The target is a MarR family transcriptional regulator from Halomonas, and the sequence used here may be just one domain of it. The binder is a nanobody (VHH) of 114 residues, numbered sequentially along the chain rather than by an antibody convention.

Target sequence: MQVIGIPSGSEVKHSAYIDHIRSGACRRQQEAALAVLALSAQPLTRHEIAELAGMALSGACGRVAELLDLDYVEVAGTVKPAGVRSPRSTLQLTDKGRTEAARILEELAA

Starting nanobody: QVQLQESGGGLVQAGGSLRLSCAASGSLGDHLNVGWYRQAPGKQREFVAISHRTIILYAGSVKGRFTISRDNAKNTVYLQMNSLEPEDTAVYYCNVKNLYDAYWGQGTQVTVSA

Modelled complex:
């Protein structure tokens, strides 16, 4: 489905459609981040979350900030990967996050 | 509880292949995560491959070259490693986990010479 131009009399529909797409994409990225954190046997950096979940690093940073605020995710520690000059925080699920991730994994792995 | 034993490591020339095996002492079941991780000297342990039901994830550095698989009849997880590079030199660890508990093997050394 591709929308080119702005149809007459559809300004409200266009705005709602854009908001729906943006909201759905952010929610899907949050769920992907939670899923990869649940699948990993160790805490992950934002770079690793981005790579595993298939999103841009800027997206992963935004999603992690939101998940931290919601208490689904917490900082586990720091690491300094080879070739990286600055330490990077690692992230893990809280108990609240594990409950949500379990639901998400059942849906994704079906 | 679950004991894991890796095998199949060794010395190989760049461009070569190896197949790692991880034998589990109990049933792997479809709902358990299985994975391979590796740690090179002086580096942090990093993920290599993860498998959970229909979900399979690879580190970007190995995607297209490595393949994780499992044989539930033998309670064994495999890592097929093709087109090996010196940068793949590390101790490789097998992991099996559910949401709360994780079990690790002792590791097997893979050394890739130029």
């Amino acid at each position: 489905m591709q929308v080119i131009g702005i149809p007459s009399g559809s300004e409200v529909k266009h705005s709602a459609y854009i908001d729906h797409i943006r909201s759905g994409a952010c929610r899907r990225q949050q769920e992907a981040a939670l899923a990869v954190l649940a699948l990993s046997a160790q805490p992950l950096t934002r770079h690793e979350i981005a790579e595993l979940a298939g999103m841009a690093l800027s997206g992963a940073c935004g999603r992690v900030a939101e998940l931290l605020d919601l208490d689904y995710v917490e900082v586990a520690g720091t690491v300094k990967p080879a070739g990286v000059r600055s330490p990077r925080s690692t992230l893990q699920l809280t108990d609240k996050g594990r409950t949500e991730a379990a639901r998400i994994l059942e849906e994704l792995a079906a | 509880q679950v004991q894991l034993q890796e095998s199949g490591g060794g010395l190989v020339q760049a461009g070569g292949s190896l197949r790692l095996s991880c034998a589990a002492s109990g049933s792997l079941g479809d709902h358990l995560n299985v994975g391979w991780y590796r740690q090179a000297p002086g580096k942090q342990r990093e993920f290599v491959a993860i498998s959970h039901r229909t979900i399979i994830l690879y580190a970007g550095s190995v995607k297209g070259r490595f393949t994780i698989s499992r044989d539930n009849a033998k309670n064994t997880v495999y890592l097929q490693m093709n087109s090996l590079e010196p940068e793949d030199t590390a101790v490789y660890y097998c992991n099996v986990k559910n949401l709360y508990d994780a079990y690790w093997g002792q590791g097997t050394q893979v050394t890739v010479s130029a």

The site on the target includes a helical stretch from Val36 to Leu39, the following loop from Ser40 to Gln42, and helical residues Glu51, Leu52 and several from Arg98 to Ala109. Val79 and Lys80 also belong to it. All structures and outcomes here are computed rather than measured, with each effect judged by comparing the scores of predicted interfaces.

## Variant 1: Leu99Pro

Leu99Pro, in CDR3, leaves predicted binding essentially unchanged and is not kept. Leucine only grazes target Ala38, Arg98 and Ala102, and proline grazes just Arg98. Binder Asn33 also loses its packing against target Leu39, but these contacts seem to contribute little here.

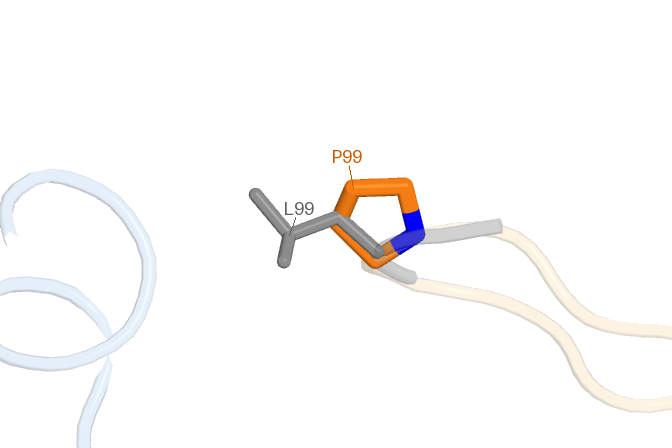
Leu99Pro, with the old binder laid onto the new pose, the old side chain gray and the new one orange; target residues, blue in the close-ups, are too distant to be drawn here. The close-ups each come from a single predicted structure, whose polar contacts are dashed; the text follows the consensus of the predictions, so the two can differ.

## Variant 2: Asn95Ser

Asn95Ser, at the base of CDR3, is superior by the score and becomes the best design so far. Asparagine rests against target Ala41, whereas the shorter serine hardly reaches it, and binder Ala102 now packs against that residue. A smaller side chain may let the target loop settle more comfortably against the nanobody.

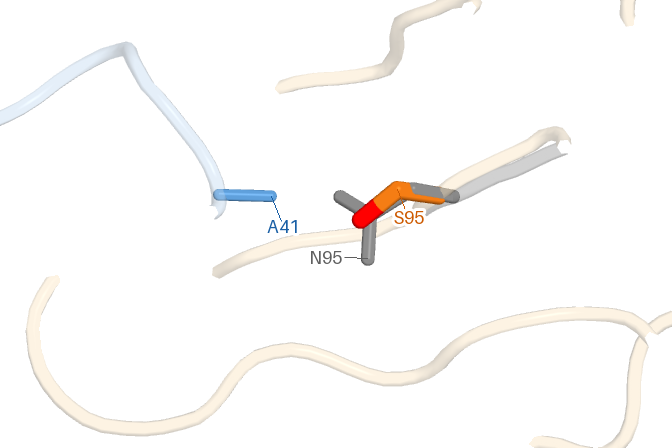
Asn95Ser beside target Ala41.

## Variant 3: Asn33Ile

With Asn33Ile in CDR1, predicted binding is much weaker, and the replacement is dropped. Asparagine lies against target Leu39 and forms a hydrogen bond to its backbone. An isoleucine side chain cannot make that bond, which may matter in this design, but the variant has no reliable pose in which to check.

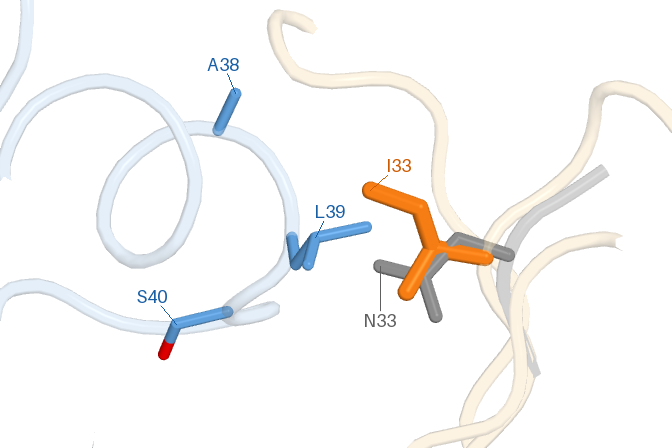
Asn33Ile laid onto the earlier design's pose, with target Ala38, Leu39 and Ser40.

## Variant 4: Leu57Tyr/Lys97Gln

The predicted effect of Leu57Tyr/Lys97Gln is strongly negative, so neither is carried forward. In CDR2, Leu57 contacts target Val3 and Leu52, while tyrosine contacts Val36, Leu39 and Leu52. In CDR3, glutamine keeps the lysine's hydrogen bond to the backbone of target Ala38 and adds bonds to the Leu39 and Ser40 backbone, though it no longer packs against Ser40.

These apparently richer contacts do not explain the loss. The added bulk at 57, the missing charge at 97, or both could be responsible.

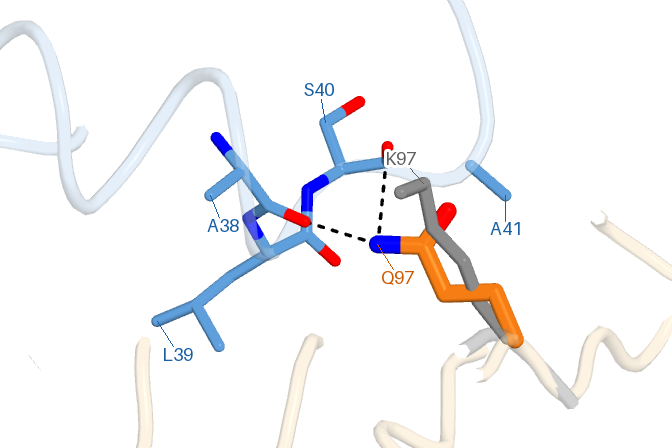
Lys97Gln with target Ala38, Leu39, Ser40 and Ala41.

## Variant 5: Ile55Tyr/Leu57Phe

Ile55Tyr/Leu57Phe, both in CDR2, is far inferior by the score and is set aside. Ile55 only brushes the target, whereas tyrosine lies against target Leu108 and hydrogen bonds to its backbone. Phe57 trades target Val3 and Leu52 for Leu39, and binder Asn33 loses its bond to the Leu39 backbone. Both variants with an aromatic ring at 57 fare badly, which suggests a poor fit, although neither tests that replacement alone.

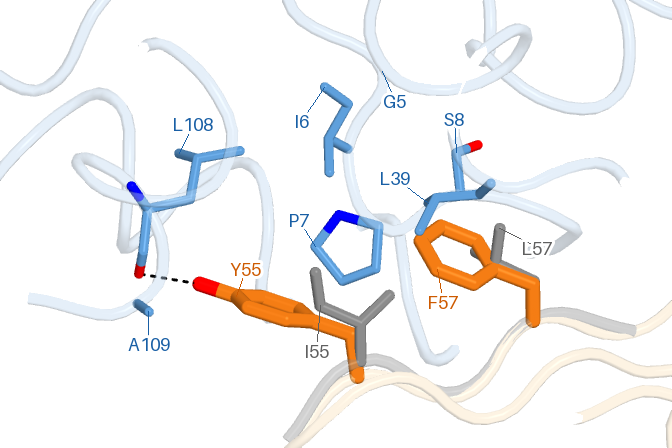
Ile55Tyr/Leu57Phe, with the old binder laid onto the new pose, near target Gly5 to Ser8, Leu39, Leu108 and Ala109.

## Variant 6: Ile56Leu

Ile56Leu has a neutral predicted effect, and the best design so far stands. Neither side chain at this CDR2 position makes a consistent contact with the target, so exchanging these isomers has little to alter.

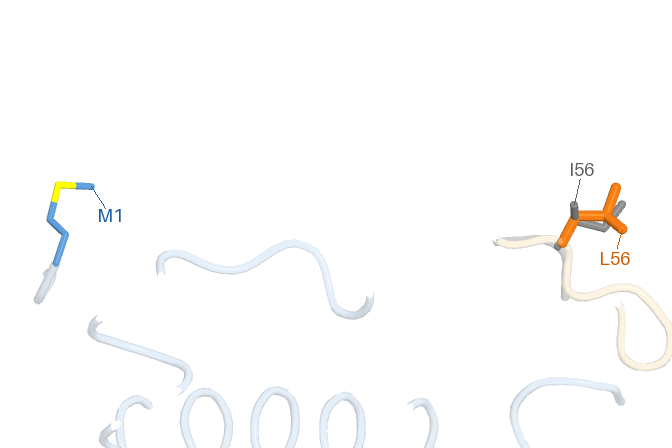
Ile56Leu with target Met1.

## Variant 7: Arg53Lys/Tyr100Val

Arg53Lys/Tyr100Val scores about level with the best design so far and is not adopted. In CDR2, lysine preserves the contact with target Ala109 but loses the arginine's salt bridge to Glu106. In CDR3, valine scarcely reaches target Arg98, against which tyrosine rests. Unless the replacements offset each other, neither the salt bridge nor the ring seems essential.

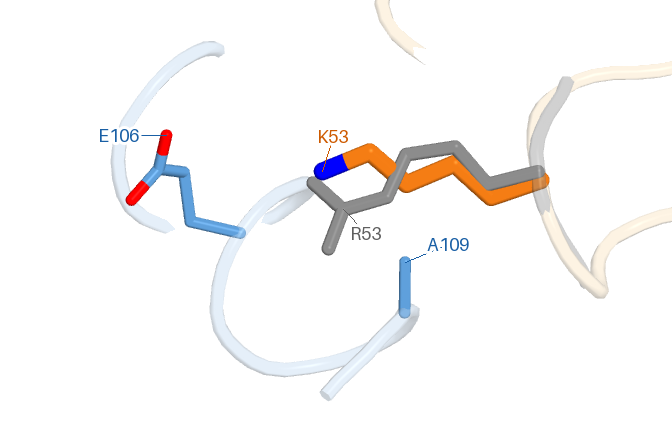
Arg53Lys with target Glu106 and Ala109.

## Variant 8: Ile50Val/His52Tyr

Predicted binding is stronger with Ile50Val/His52Tyr, and this CDR2 pair is carried forward. Both original residues lie against target Leu39. Valine draws back from it, while tyrosine keeps the contact and also reaches target Leu105. Binder Phe47 gains packing against target Ser40, and binder Ile55 against Leu108.

The larger ring plausibly bridges Leu39 and Leu105, with valine making room, but the gain can be credited only to the pair.

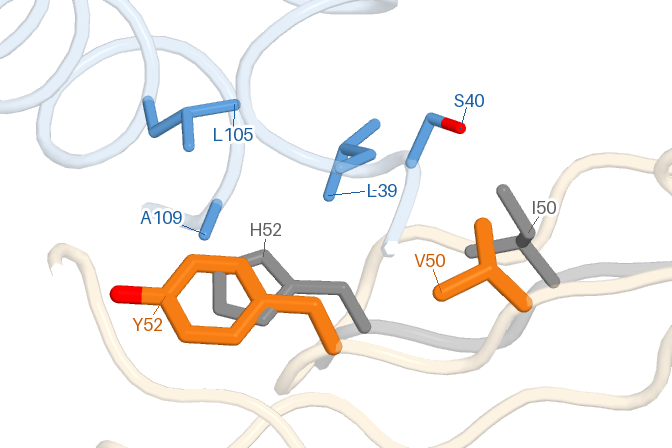
Ile50Val/His52Tyr with target Leu39, Ser40, Leu105 and Ala109.

## Variant 9: Ile55Leu

Ile55Leu makes no appreciable difference to the score, so isoleucine stays. Either side chain lies against target Leu108 and Ala109, suggesting that this nonpolar patch accepts both branching patterns. A new hydrogen bond from binder Asn33 to the backbone of target Ala38 brings no evident benefit.

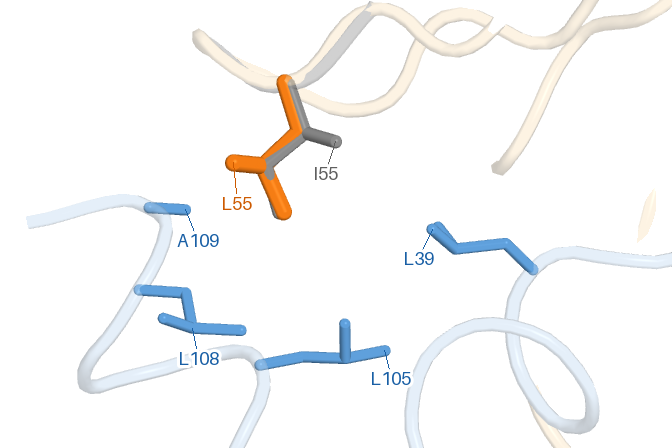
Ile55Leu with target Leu39, Leu105, Leu108 and Ala109.

## Variant 10: Thr54Leu/Tyr100Pro

Thr54Leu/Tyr100Pro makes predicted binding far weaker and is discarded. Beforehand, Thr54 in CDR2 hydrogen bonds to the backbone of target Ala109, and Tyr100 rests against target Arg98; afterwards, the binder cannot be placed with certainty. Leucine lacks the threonine hydroxyl and proline restricts the CDR3 backbone, so either could be the cause.

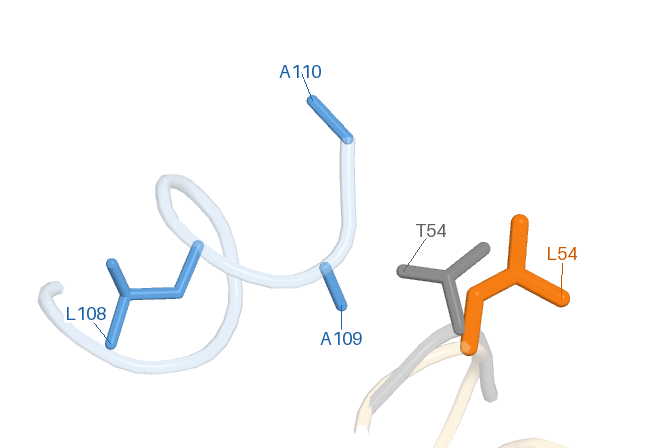
Thr54Leu laid onto the earlier design's pose, with target Leu108, Ala109 and Ala110.

## Variant 11: Leu99Phe

For Leu99Phe, the predicted effect is large and negative, and leucine is retained. In the best design so far, Leu99 packs against target Ala102, but the phenylalanine variant yields no dependable binding arrangement. Since the compact proline was tolerated earlier, the ring may be too large for the space beside this helix.

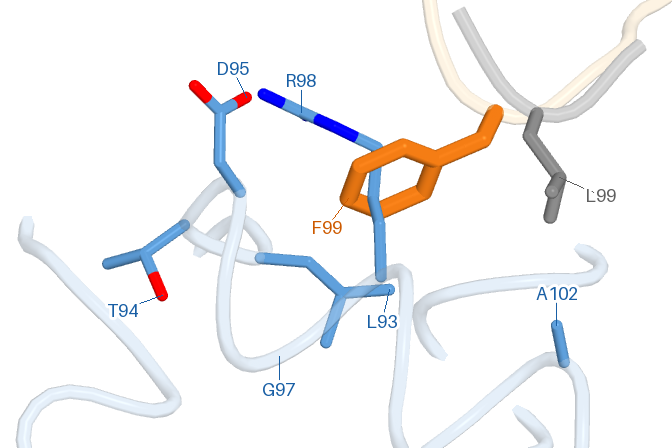
Leu99Phe laid onto the earlier design's pose, with target Leu93, Thr94, Asp95, Gly97, Arg98 and Ala102.

## Variant 12: Arg53Ile

Arg53Ile is much inferior by the score and is not kept. Arginine lies against target Ala109, whereas isoleucine meets target Ala53 in a different pose. The Glu106 salt bridge is already absent from the best design so far, so its loss is not the explanation. Given the earlier tolerance of lysine, a long, flexible, positive side chain may help favor the original orientation.

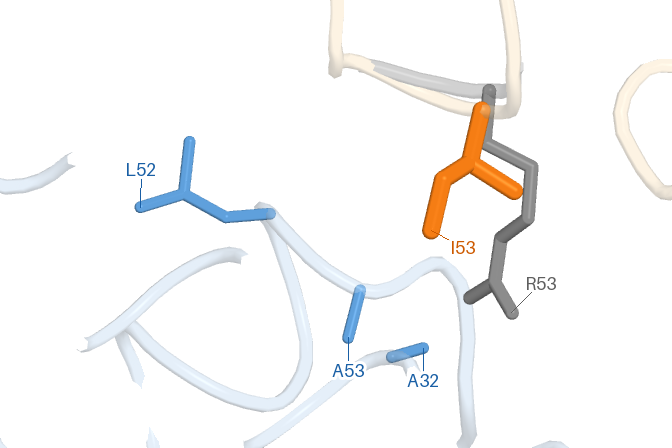
Arg53Ile, with the old binder laid onto the new pose, near target Ala32, Leu52 and Ala53.

## Variant 13: Tyr100Asp

Predicted binding weakens sharply with Tyr100Asp, which is dropped. Tyrosine rests against target Arg98, and although aspartate could in principle pair with that arginine, no trustworthy pose emerges. Valine was tolerated here alongside Arg53Lys, so the trouble may lie in adding a negative charge more than in losing the ring.

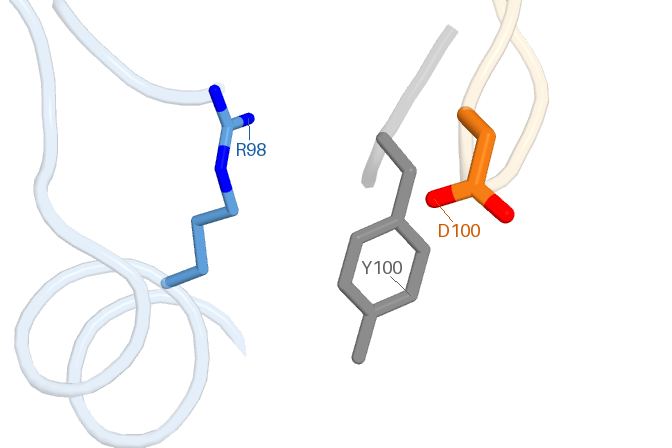
Tyr100Asp with target Arg98.

## Variant 14: Leu99Ile

The score is practically unmoved by Leu99Ile, and the best design so far is unchanged. The contact shifts from target Ala102 to Arg98. Taken with proline and phenylalanine, this suggests that position 99 accepts modest aliphatic side chains without needing a particular partner.

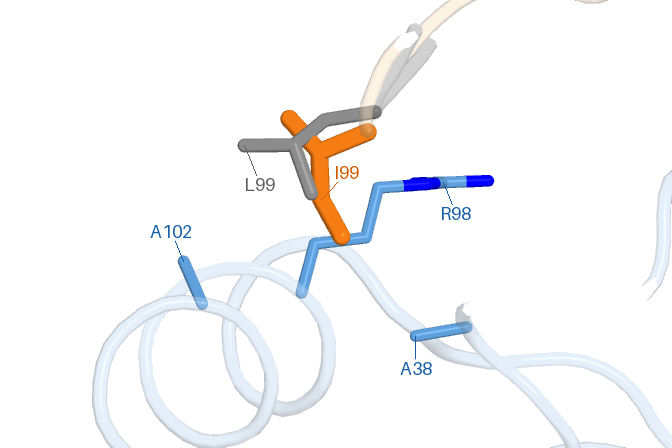
Leu99Ile with target Ala38, Arg98 and Ala102.

## Variant 15: Asn33Ile

Asn33Ile, now made in the design carrying Val50 and Tyr52, has a positive predicted effect and is carried forward. The asparagine's hydrogen bond to the backbone of target Leu39 gives way to nonpolar packing against that residue, and binder Lys97 gains a bond to the backbone of target Ser40.

The same replacement was very costly in variant 3, and the two backgrounds differ only by Ile50Val/His52Tyr. That pair may reshape the surroundings of Leu39 so that isoleucine fits, or steady the pose enough to make the asparagine's bond dispensable.

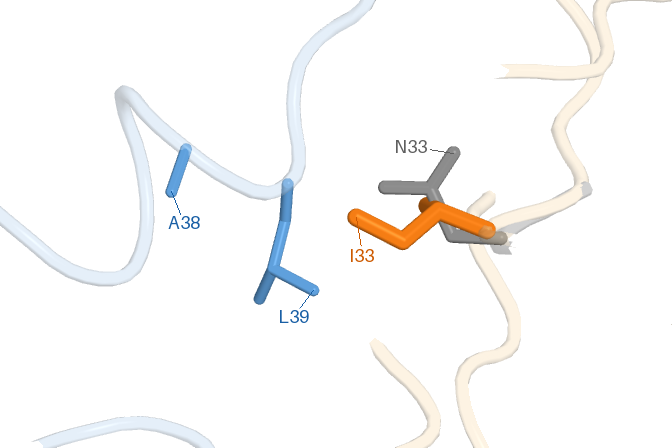
Asn33Ile with target Ala38 and Leu39.

## Variant 16: Tyr52Leu

Tyr52Leu gives far weaker predicted binding, so tyrosine remains. Its ring spans target Leu39 and Leu105, and with leucine the position of the binder becomes uncertain. Both histidine and tyrosine support a pose here, so a flat ring seems to supply something that hydrophobicity alone does not.

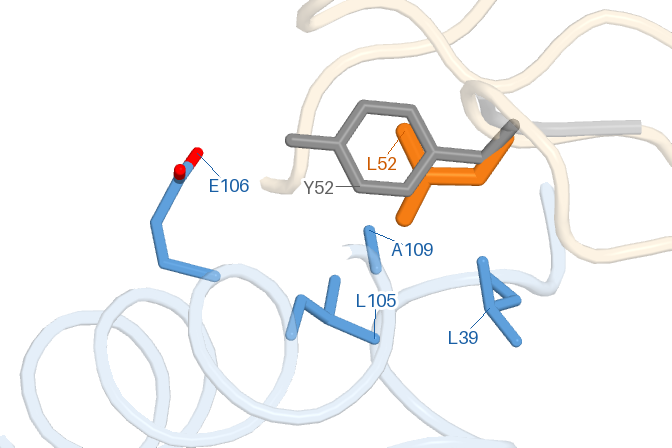
Tyr52Leu laid onto the earlier design's pose, with target Leu39, Leu105, Glu106 and Ala109.

## Variant 17: Arg53Lys

On its own, Arg53Lys leaves predicted binding about the same and is not adopted. Arginine forms a salt bridge with target Glu106 in this design; lysine loses it but still lies against Ala109. This supports the inference that length and positive charge matter more than that particular ion pair.

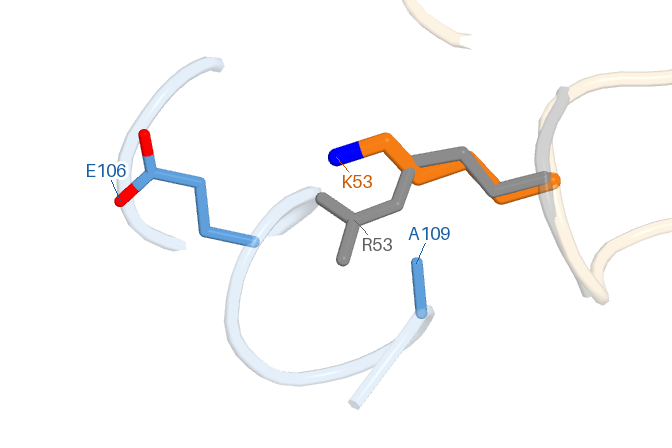
Arg53Lys with target Glu106 and Ala109.

## What the target favors

The best design overall is variant 15, which carries Asn33Ile/Ile50Val/His52Tyr/Asn95Ser. It is far superior to the starting nanobody by the score, and its interface is predicted with confidence.

Final nanobody: QVQLQESGGGLVQAGGSLRLSCAASGSLGDHLIVGWYRQAPGKQREFVAVSYRTIILYAGSVKGRFTISRDNAKNTVYLQMNSLEPEDTAVYYCSVKNLYDAYWGQGTQVTVSA

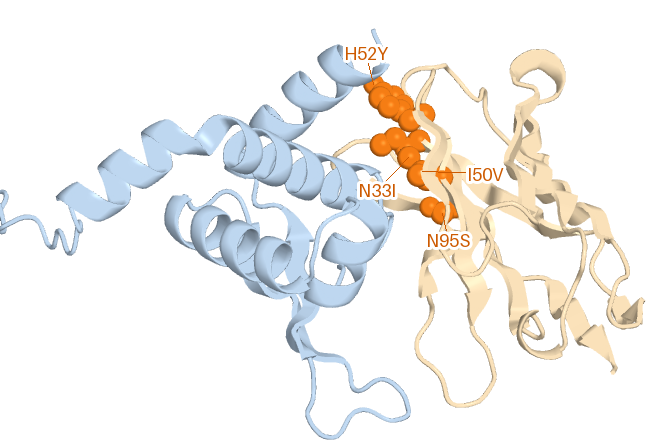
The whole final complex, with the target pale blue, the binder pale orange and side chains that differ from the start as orange spheres.

The predictions favor a nonpolar cluster around target Leu39, formed by binder Ile33, Val50 and an aromatic Tyr52 that extends to target Leu105. Isoleucine at 33 is favored only with the other two in place. Target Ala41 suits a small side chain at binder position 95 and is surrounded by binder Tyr37, Lys97, Ala102 and Trp104.

Hydrogen bonds run from binder Lys97 to the backbone of target Ala38 and Ser40, and from Thr54 to that of Ala109. These residues are sensible to keep, as is Leu57 against target Val36 and Leu52, though none was replaced alone. The framework contacts of binder Tyr37, Gln44, Arg45, Phe47, Gly60 and Trp104 appear in both the starting and final designs but are untested.

Elsewhere, the predictions favor arginine or lysine at binder position 53, isoleucine or leucine at 55, and a modest aliphatic residue at 99. They argue against leucine at 52, isoleucine at 53, phenylalanine at 99 and aspartate at 100, and, less certainly, against aromatic rings at 57 and the pairing of Leu54 with Pro100.